The target is a DUF4279 domain-containing protein from Dactylosporangium.

Target sequence: MAPLTDDDDEPLPLCVQGGHLRLEPAVDGDQDFDPAEVTRLIGLEPTWTRHRLDDGVPPYTASGWWIDLPRRAEFNTEVLVREILDIIEPHASGLAQARRRFGLSAGIYICVEVYQMLGSPRLQLPATTLRRLAALDVWLDCEQDLFY

Starting minibinder sequence: RLKFTKEEATRVQAGAFKQRLEDAKETGEALEVIKEMTEFTLKFFKDPELISMILKEFAKITKEVLSQ

All structures and binding changes described here are a computational model's predictions, not measurements.

The first trial makes the substitution p.Asp23Glu in the binder's first helix, where the aspartate forms a salt bridge with target Arg122. This variant is predicted to bind less well than the starting design, which remains the template, the best design so far. The model cannot place it confidently on the target. Glutamate keeps the negative charge, so charge alone does not explain the decline.

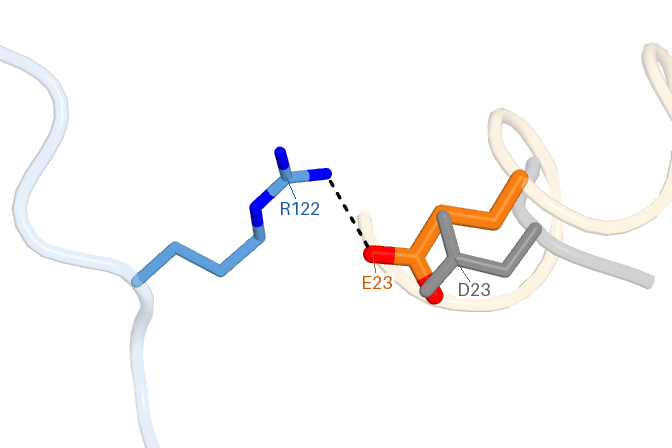
Binder p.Asp23Glu beside target Arg122, with the old side chain in gray, the new one in orange and target residues in blue. In every panel, a dashed line is a polar contact in that particular model; a bond that most other predictions lack is treated as absent in the text.

The second trial pairs p.Lys3Tyr, in the binder's N-terminal loop, with p.Gly15Tyr in its first helix. The lysine only grazes target Leu4 and Asp6, and the glycine target Phe75. The variant is classed as lowering predicted affinity and is set aside. No reliable binding arrangement emerges. A bulky ring in place of glycine might crowd the interface, but the two effects cannot be separated.

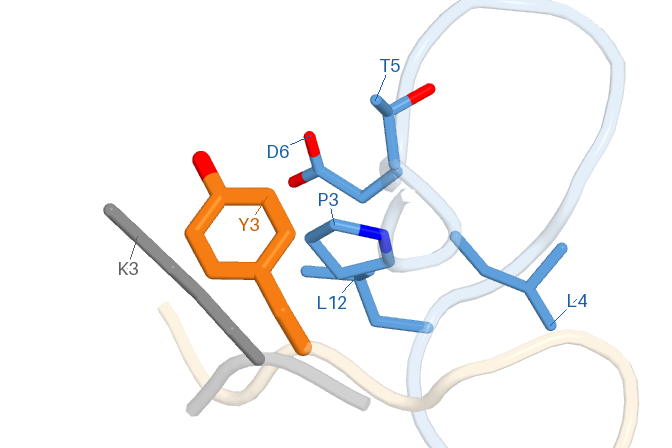
Binder p.Lys3Tyr with target Pro3, Leu4, Thr5, Asp6 and Leu12.

Next comes p.Phe4Met. This binder loop residue rests against target Val16, Arg72 and Ala73 and shares a backbone hydrogen bond with target Leu4. Given the substitution, the model expects essentially unaltered binding, and the template stands. The binder resettles, with methionine against target Leu12, Pro13 and Ala73. A flexible hydrophobic side chain apparently finds enough alternative packing to make up for the ring.

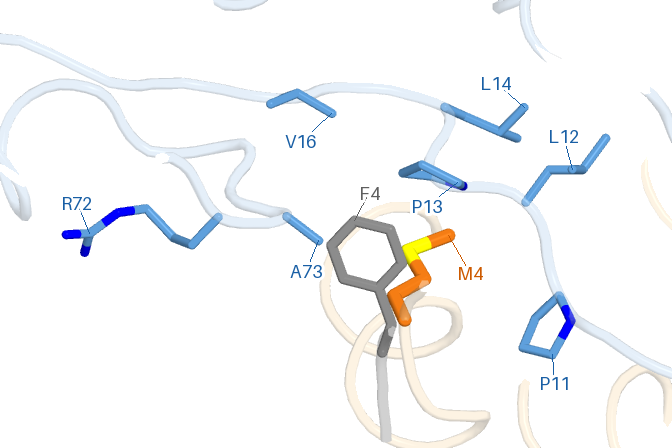
Binder p.Phe4Met with target Pro11, Leu12, Pro13, Leu14, Val16, Arg72 and Ala73.

In the binder's second helix, p.Phe44His replaces a ring lying against target Pro11 and Leu12. The substitution is expected to raise affinity and is carried forward in a new template. Histidine lies against target Pro13 instead. A smaller, more polar ring may suit this spot next to the target's acidic N-terminal stretch, although the contacts alone do not establish why.

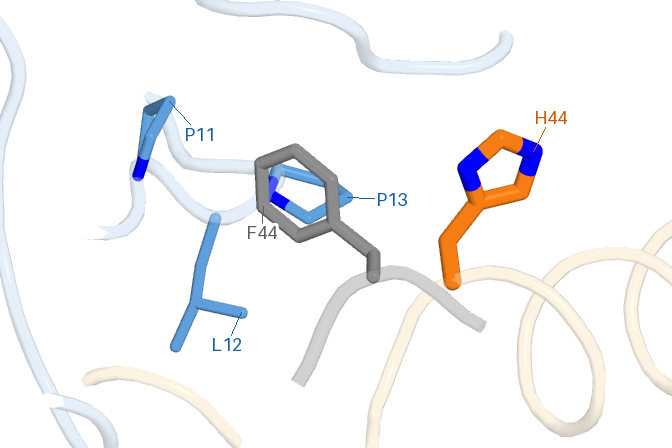
Binder p.Phe44His with target Pro11, Leu12 and Pro13.

Consider p.Gln13Ile in the binder's first helix, where glutamine hydrogen-bonds to the backbone of target Pro13 and touches Met117. Relative to the template, predicted affinity is lowered, so glutamine stays. Isoleucine reaches target Leu14 and Leu118, but the binder shifts, and its Val12 loses target Phe75 and Met117. The glutamine's hydrogen bond, which a hydrocarbon side chain cannot supply, probably helps hold the helix in register.

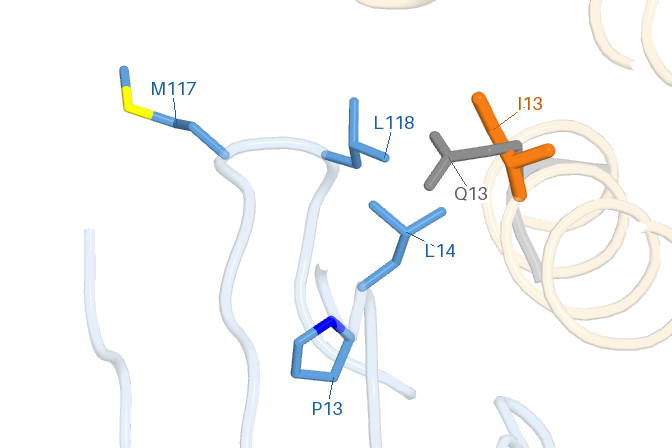
Binder p.Gln13Ile with target Pro13, Leu14, Met117 and Leu118.

The sixth trial introduces p.Lys46Asn in the loop after the binder's second helix, where lysine brushes target Asp7 and Glu10. This binder matches the template in predicted binding and is not adopted. Asparagine makes no persistent contact with the target, suggesting that the positive charge contributes little in this template despite its acidic neighbors.

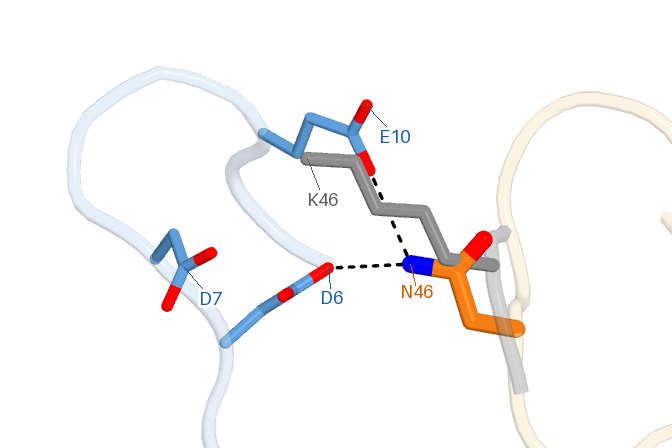
Binder p.Lys46Asn with target Asp6, Asp7 and Glu10.

At the binder's N-terminus, p.Arg1Lys replaces a residue in only slight contact with target Leu4 and Asp9. The model classes the variant as affinity-preserving, and arginine is retained. Lysine does form a salt bridge with target Asp9, but an ion pair at a chain end, likely mobile and exposed to water, may be worth little.

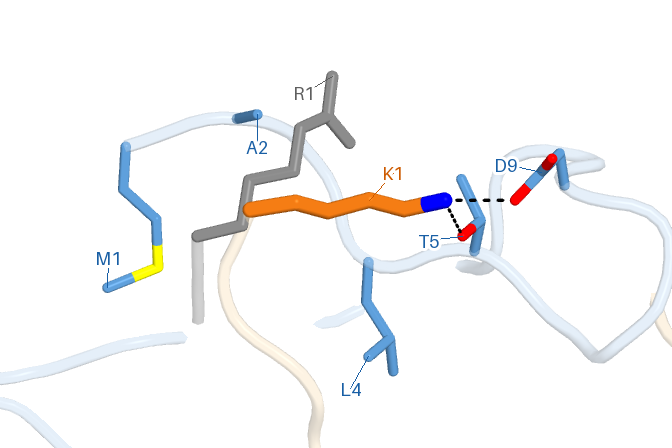
Binder p.Arg1Lys with target Met1, Ala2, Leu4, Thr5 and Asp9.

The eighth trial combines p.Phe4Trp with p.Asp23Ser. In the template, binder Phe4 sits against target Leu14, Val16, Arg72 and Ala73 and bonds to the Leu4 backbone, while binder Asp23 pairs with target Arg122. Given both substitutions, the model expects greatly diminished binding, and neither is kept. Tryptophan retains the packing but not the backbone bond, and serine scarcely reaches the arginine. Binder Gln13 also loses its hydrogen bond, and binder Val12 some of its packing. The larger ring, the missing charge or both could be responsible.

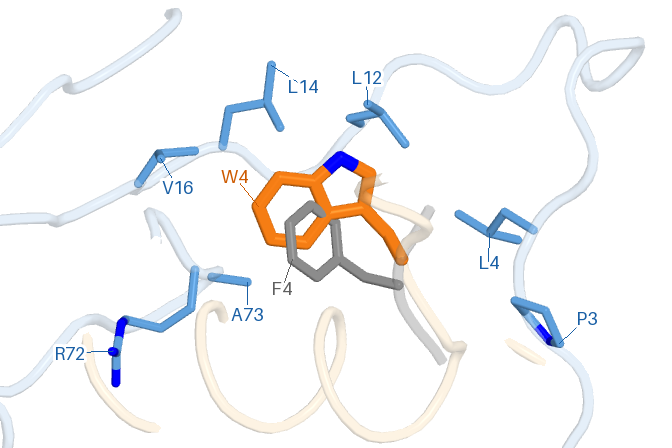
Binder p.Phe4Trp with target Pro3, Leu4, Leu12, Leu14, Val16, Arg72 and Ala73.

The substitution p.Arg20Met alters a residue of the binder's first helix that leans on target Leu118. It is expected to lower affinity and is discarded. Methionine hardly meets the leucine, and the binder moves, its Phe4 trading target Leu14, Val16 and Ala73 for Leu12 and Pro13. Arginine may help set the binder's orientation, though its own contact does not explain so distant a rearrangement.

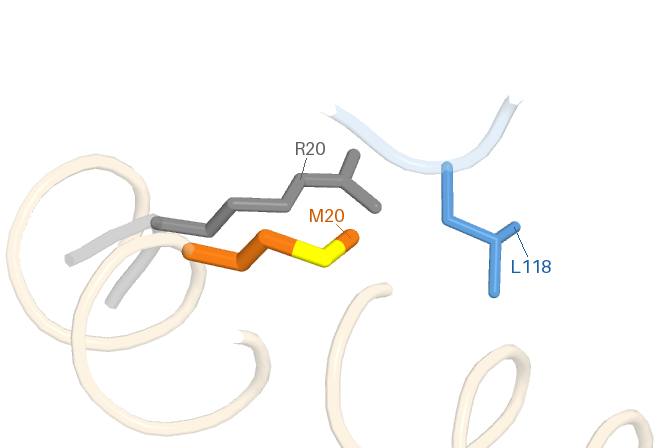
Binder p.Arg20Met with target Leu118.

Consider now p.Gln19Asn together with p.Glu36Arg. From the first helix, binder Gln19 lies against target Phe75, Pro121 and Arg122 and hydrogen-bonds to the backbone of Ser120 and Arg122. From the second, binder Glu36 touches target Leu118. Predicted affinity falls sharply, and the template is unchanged. The model finds no dependable placement for the binder. Asparagine may be too short for the backbone bonds, but the charge reversal could also contribute.

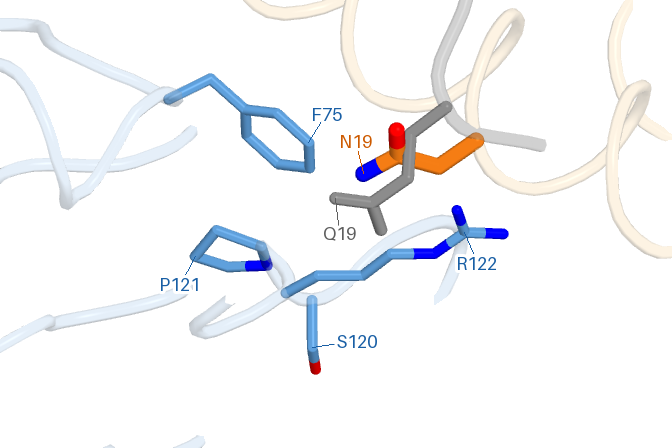
Binder p.Gln19Asn with target Phe75, Ser120, Pro121 and Arg122.

The eleventh trial makes p.Ala9Val in the binder's first helix, where alanine just reaches target Leu14. This binder outperforms the template in predicted binding and replaces it, with His44 retained. Valine packs against the leucine, its extra methyl groups plausibly filling a small hydrophobic gap. Binder Phe4 also gains a backbone hydrogen bond with target Asp6, and binder Lys6 a salt bridge with target Asp7, while binder Gln19 loses touch with target Pro121.

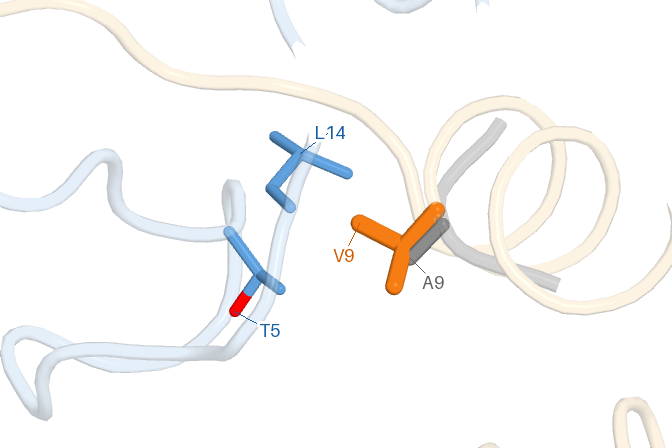
Binder p.Ala9Val with target Thr5 and Leu14.

In the binder's second helix, p.Lys43Glu reverses the charge of a residue with no lasting target contact. The variant is classed as preserving predicted affinity and is not taken up. Glutamate also stays clear of the target, which probably explains why either charge is tolerated.

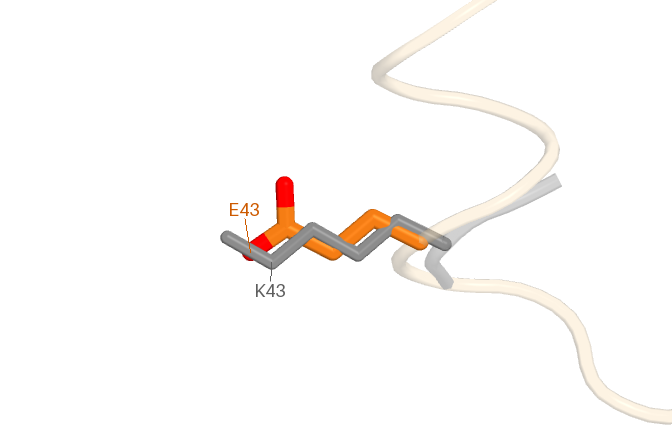
Binder p.Lys43Glu, with no target residue near enough to be drawn.

The thirteenth trial joins p.Arg1Lys to p.Phe45His. Binder Arg1 now touches target Met1 and Leu4, and binder Phe45, in the loop after the second helix, covers target Leu12 and Pro13. Given this pair, the model expects much weaker binding, so both are dropped. Lysine makes no stable contact, and histidine exchanges the hydrophobic packing for a hydrogen bond to target Glu10. The binder shifts, pulling its Phe4 off target Pro3 and Leu14. Since p.Arg1Lys alone was neutral in an earlier template, losing Phe45 is the likelier cause.

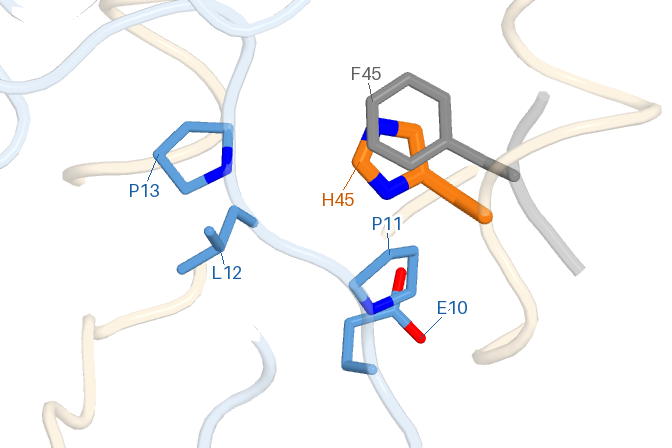
Binder p.Phe45His with target Glu10, Pro11, Leu12 and Pro13.

The next trial couples p.Arg11Tyr with p.Asp23Glu, both in the binder's first helix. The arginine hydrogen-bonds to the backbone of target Ala73, and the aspartate pairs with target Arg122. Together the substitutions are expected to raise affinity, and both join Val9 and His44 in the template. Tyrosine lies against target Glu74 and hydrogen-bonds to it, while glutamate maintains the salt bridge. Binder Glu8 gains contact with target Ala73 and binder Gln19 regains target Pro121, though the bonds to target Asp6 and Asp7 disappear. Because p.Asp23Glu alone fared worse in the starting design, tyrosine is a plausible source of the gain, but it is never tested alone and the background has changed.

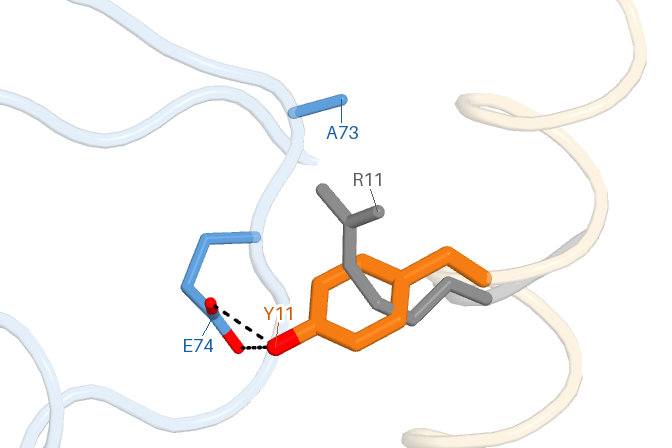
Binder p.Arg11Tyr with target Ala73 and Glu74.

Consider p.Glu36Leu, at the second-helix position where the binder's glutamate touches target Leu118. Predicted affinity is neither appreciably raised nor lowered, and glutamate remains. Leucine meets the same residue, but binder Met37 loses its contact there and binder Glu8 leaves target Ala73. The added hydrophobicity seems to redistribute packing without improving it.

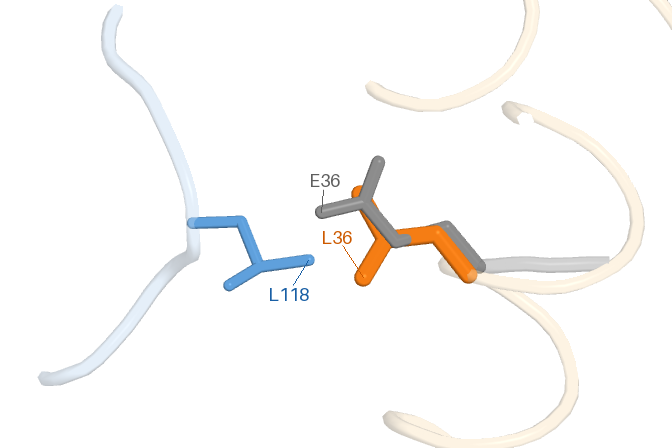
Binder p.Glu36Leu with target Leu118.

The sixteenth trial makes p.Val12Pro within the binder's first helix, where valine nestles among target Leu14, Cys15, Ala73, Glu74, Phe75 and Met117. This binder falls far short of the template in predicted binding and is rejected. Its position on the target becomes uncertain. Proline lacks the backbone amide hydrogen a helix relies on, so it probably distorts the helix as well as removing well-fitted packing.

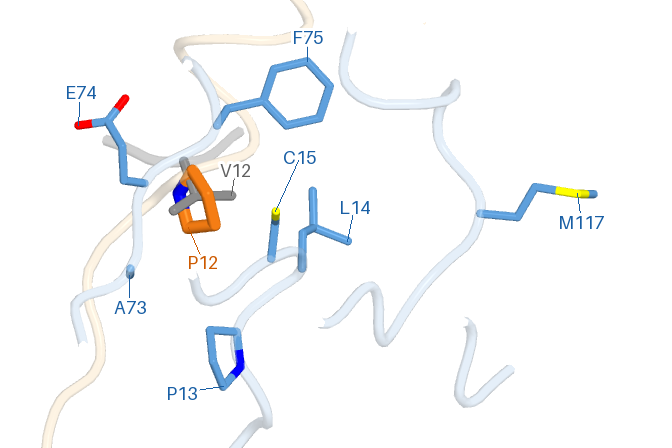
Binder p.Val12Pro with target Pro13, Leu14, Cys15, Ala73, Glu74, Phe75 and Met117.

With p.Phe4Glu, the binder's N-terminal loop exchanges a residue that contacts target Pro3, Leu14, Val16 and Ala73 and bonds to the Leu4 backbone. The model classes the variant as affinity-lowering, and phenylalanine stays. Glutamate keeps only target Leu14, with which binder Val9 loses contact. Since methionine was tolerated earlier, the likely problem is a charge on a largely nonpolar patch, more than the absence of a ring.

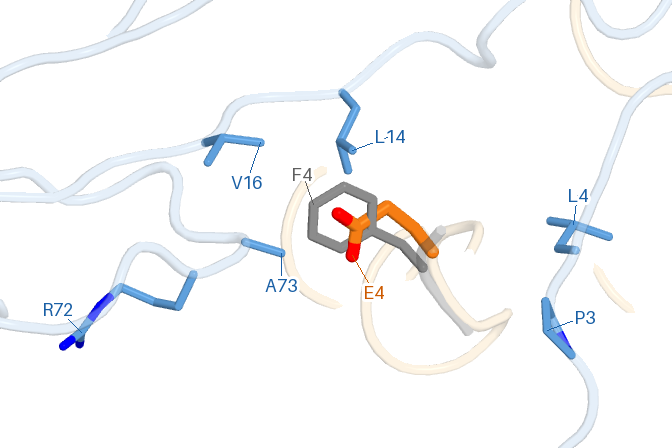
Binder p.Phe4Glu with target Pro3, Leu4, Leu14, Val16, Arg72 and Ala73.

The eighteenth trial combines p.Arg20Ile with p.Phe40His. Binder Arg20 now only skims target Leu118, whereas binder Phe40, in the second helix, presses against target Pro13, Met117 and Leu118. Given the pair, the model expects severely diminished binding, and neither is adopted. Isoleucine likewise skims the leucine. Histidine keeps target Leu118 and hydrogen-bonds to Gln116, but gives up Pro13 and Met117. The binder slides, taking its Phe4 and Val9 off target Leu14. A polar ring may suit this hydrophobic surface poorly, yet replacing Arg20 was also unfavorable earlier, so neither substitution can be singled out.

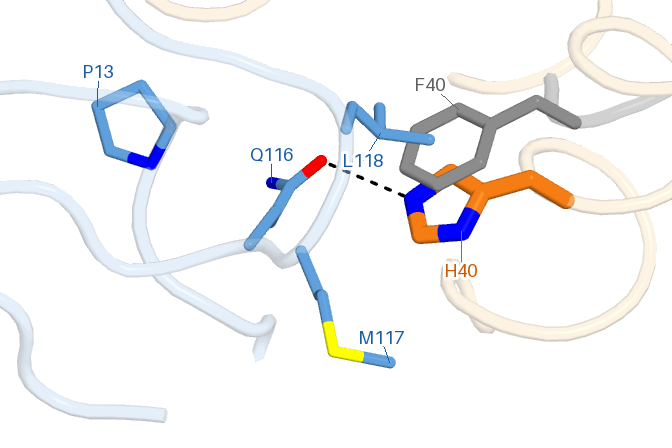
Binder p.Phe40His with target Pro13, Gln116, Met117 and Leu118.

The best design overall is the template from the fourteenth trial, carrying p.Ala9Val, p.Arg11Tyr, p.Asp23Glu and p.Phe44His. Its interface is modelled with confidence, and it is predicted to bind far better than the starting design.

Final binder sequence: RLKFTKEEVTYVQAGAFKQRLEEAKETGEALEVIKEMTEFTLKHFKDPELISMILKEFAKITKEVLSQ

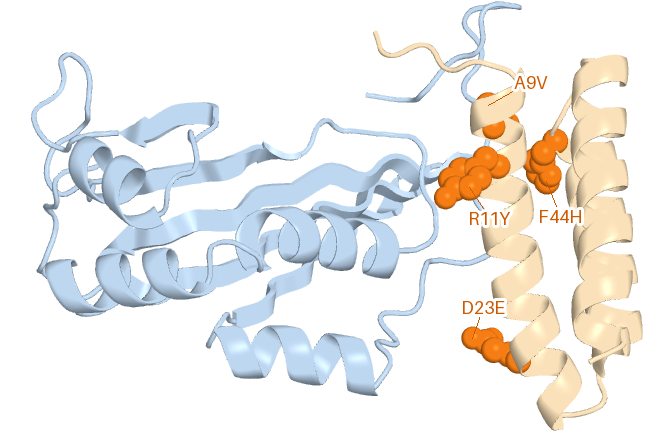
The whole final complex, with the target in pale blue, the binder in pale orange and side chains that differ from the start as orange spheres.

Against this target, the predictions favor a hydrophobic center around target Leu14 and Phe75, met by valines at binder positions 9 and 12 of an unbroken helix and by phenylalanine or methionine at position 4. Polar contacts flank it, from binder Gln13 and Gln19 to the target backbone, from binder Tyr11 to target Glu74, and from an acidic residue at binder position 23 to target Arg122. Binder Phe40 and Phe45 cover the nonpolar surface of target Leu12, Pro13, Met117 and Leu118, while histidine is preferred to phenylalanine at binder position 44. The support for positions 11, 19, 23, 40 and 45 rests largely on contacts and paired substitutions, and is less certain.

The predictions disfavor proline at binder position 12, a negative charge at position 4, a hydrophobic replacement for Gln13 or Arg20 and, more tentatively, trading the packing of Phe40 or Phe45 for a hydrogen bond. Binder positions 1, 36, 43 and 46 tolerate the single substitutions tried, but show no predicted gain from them.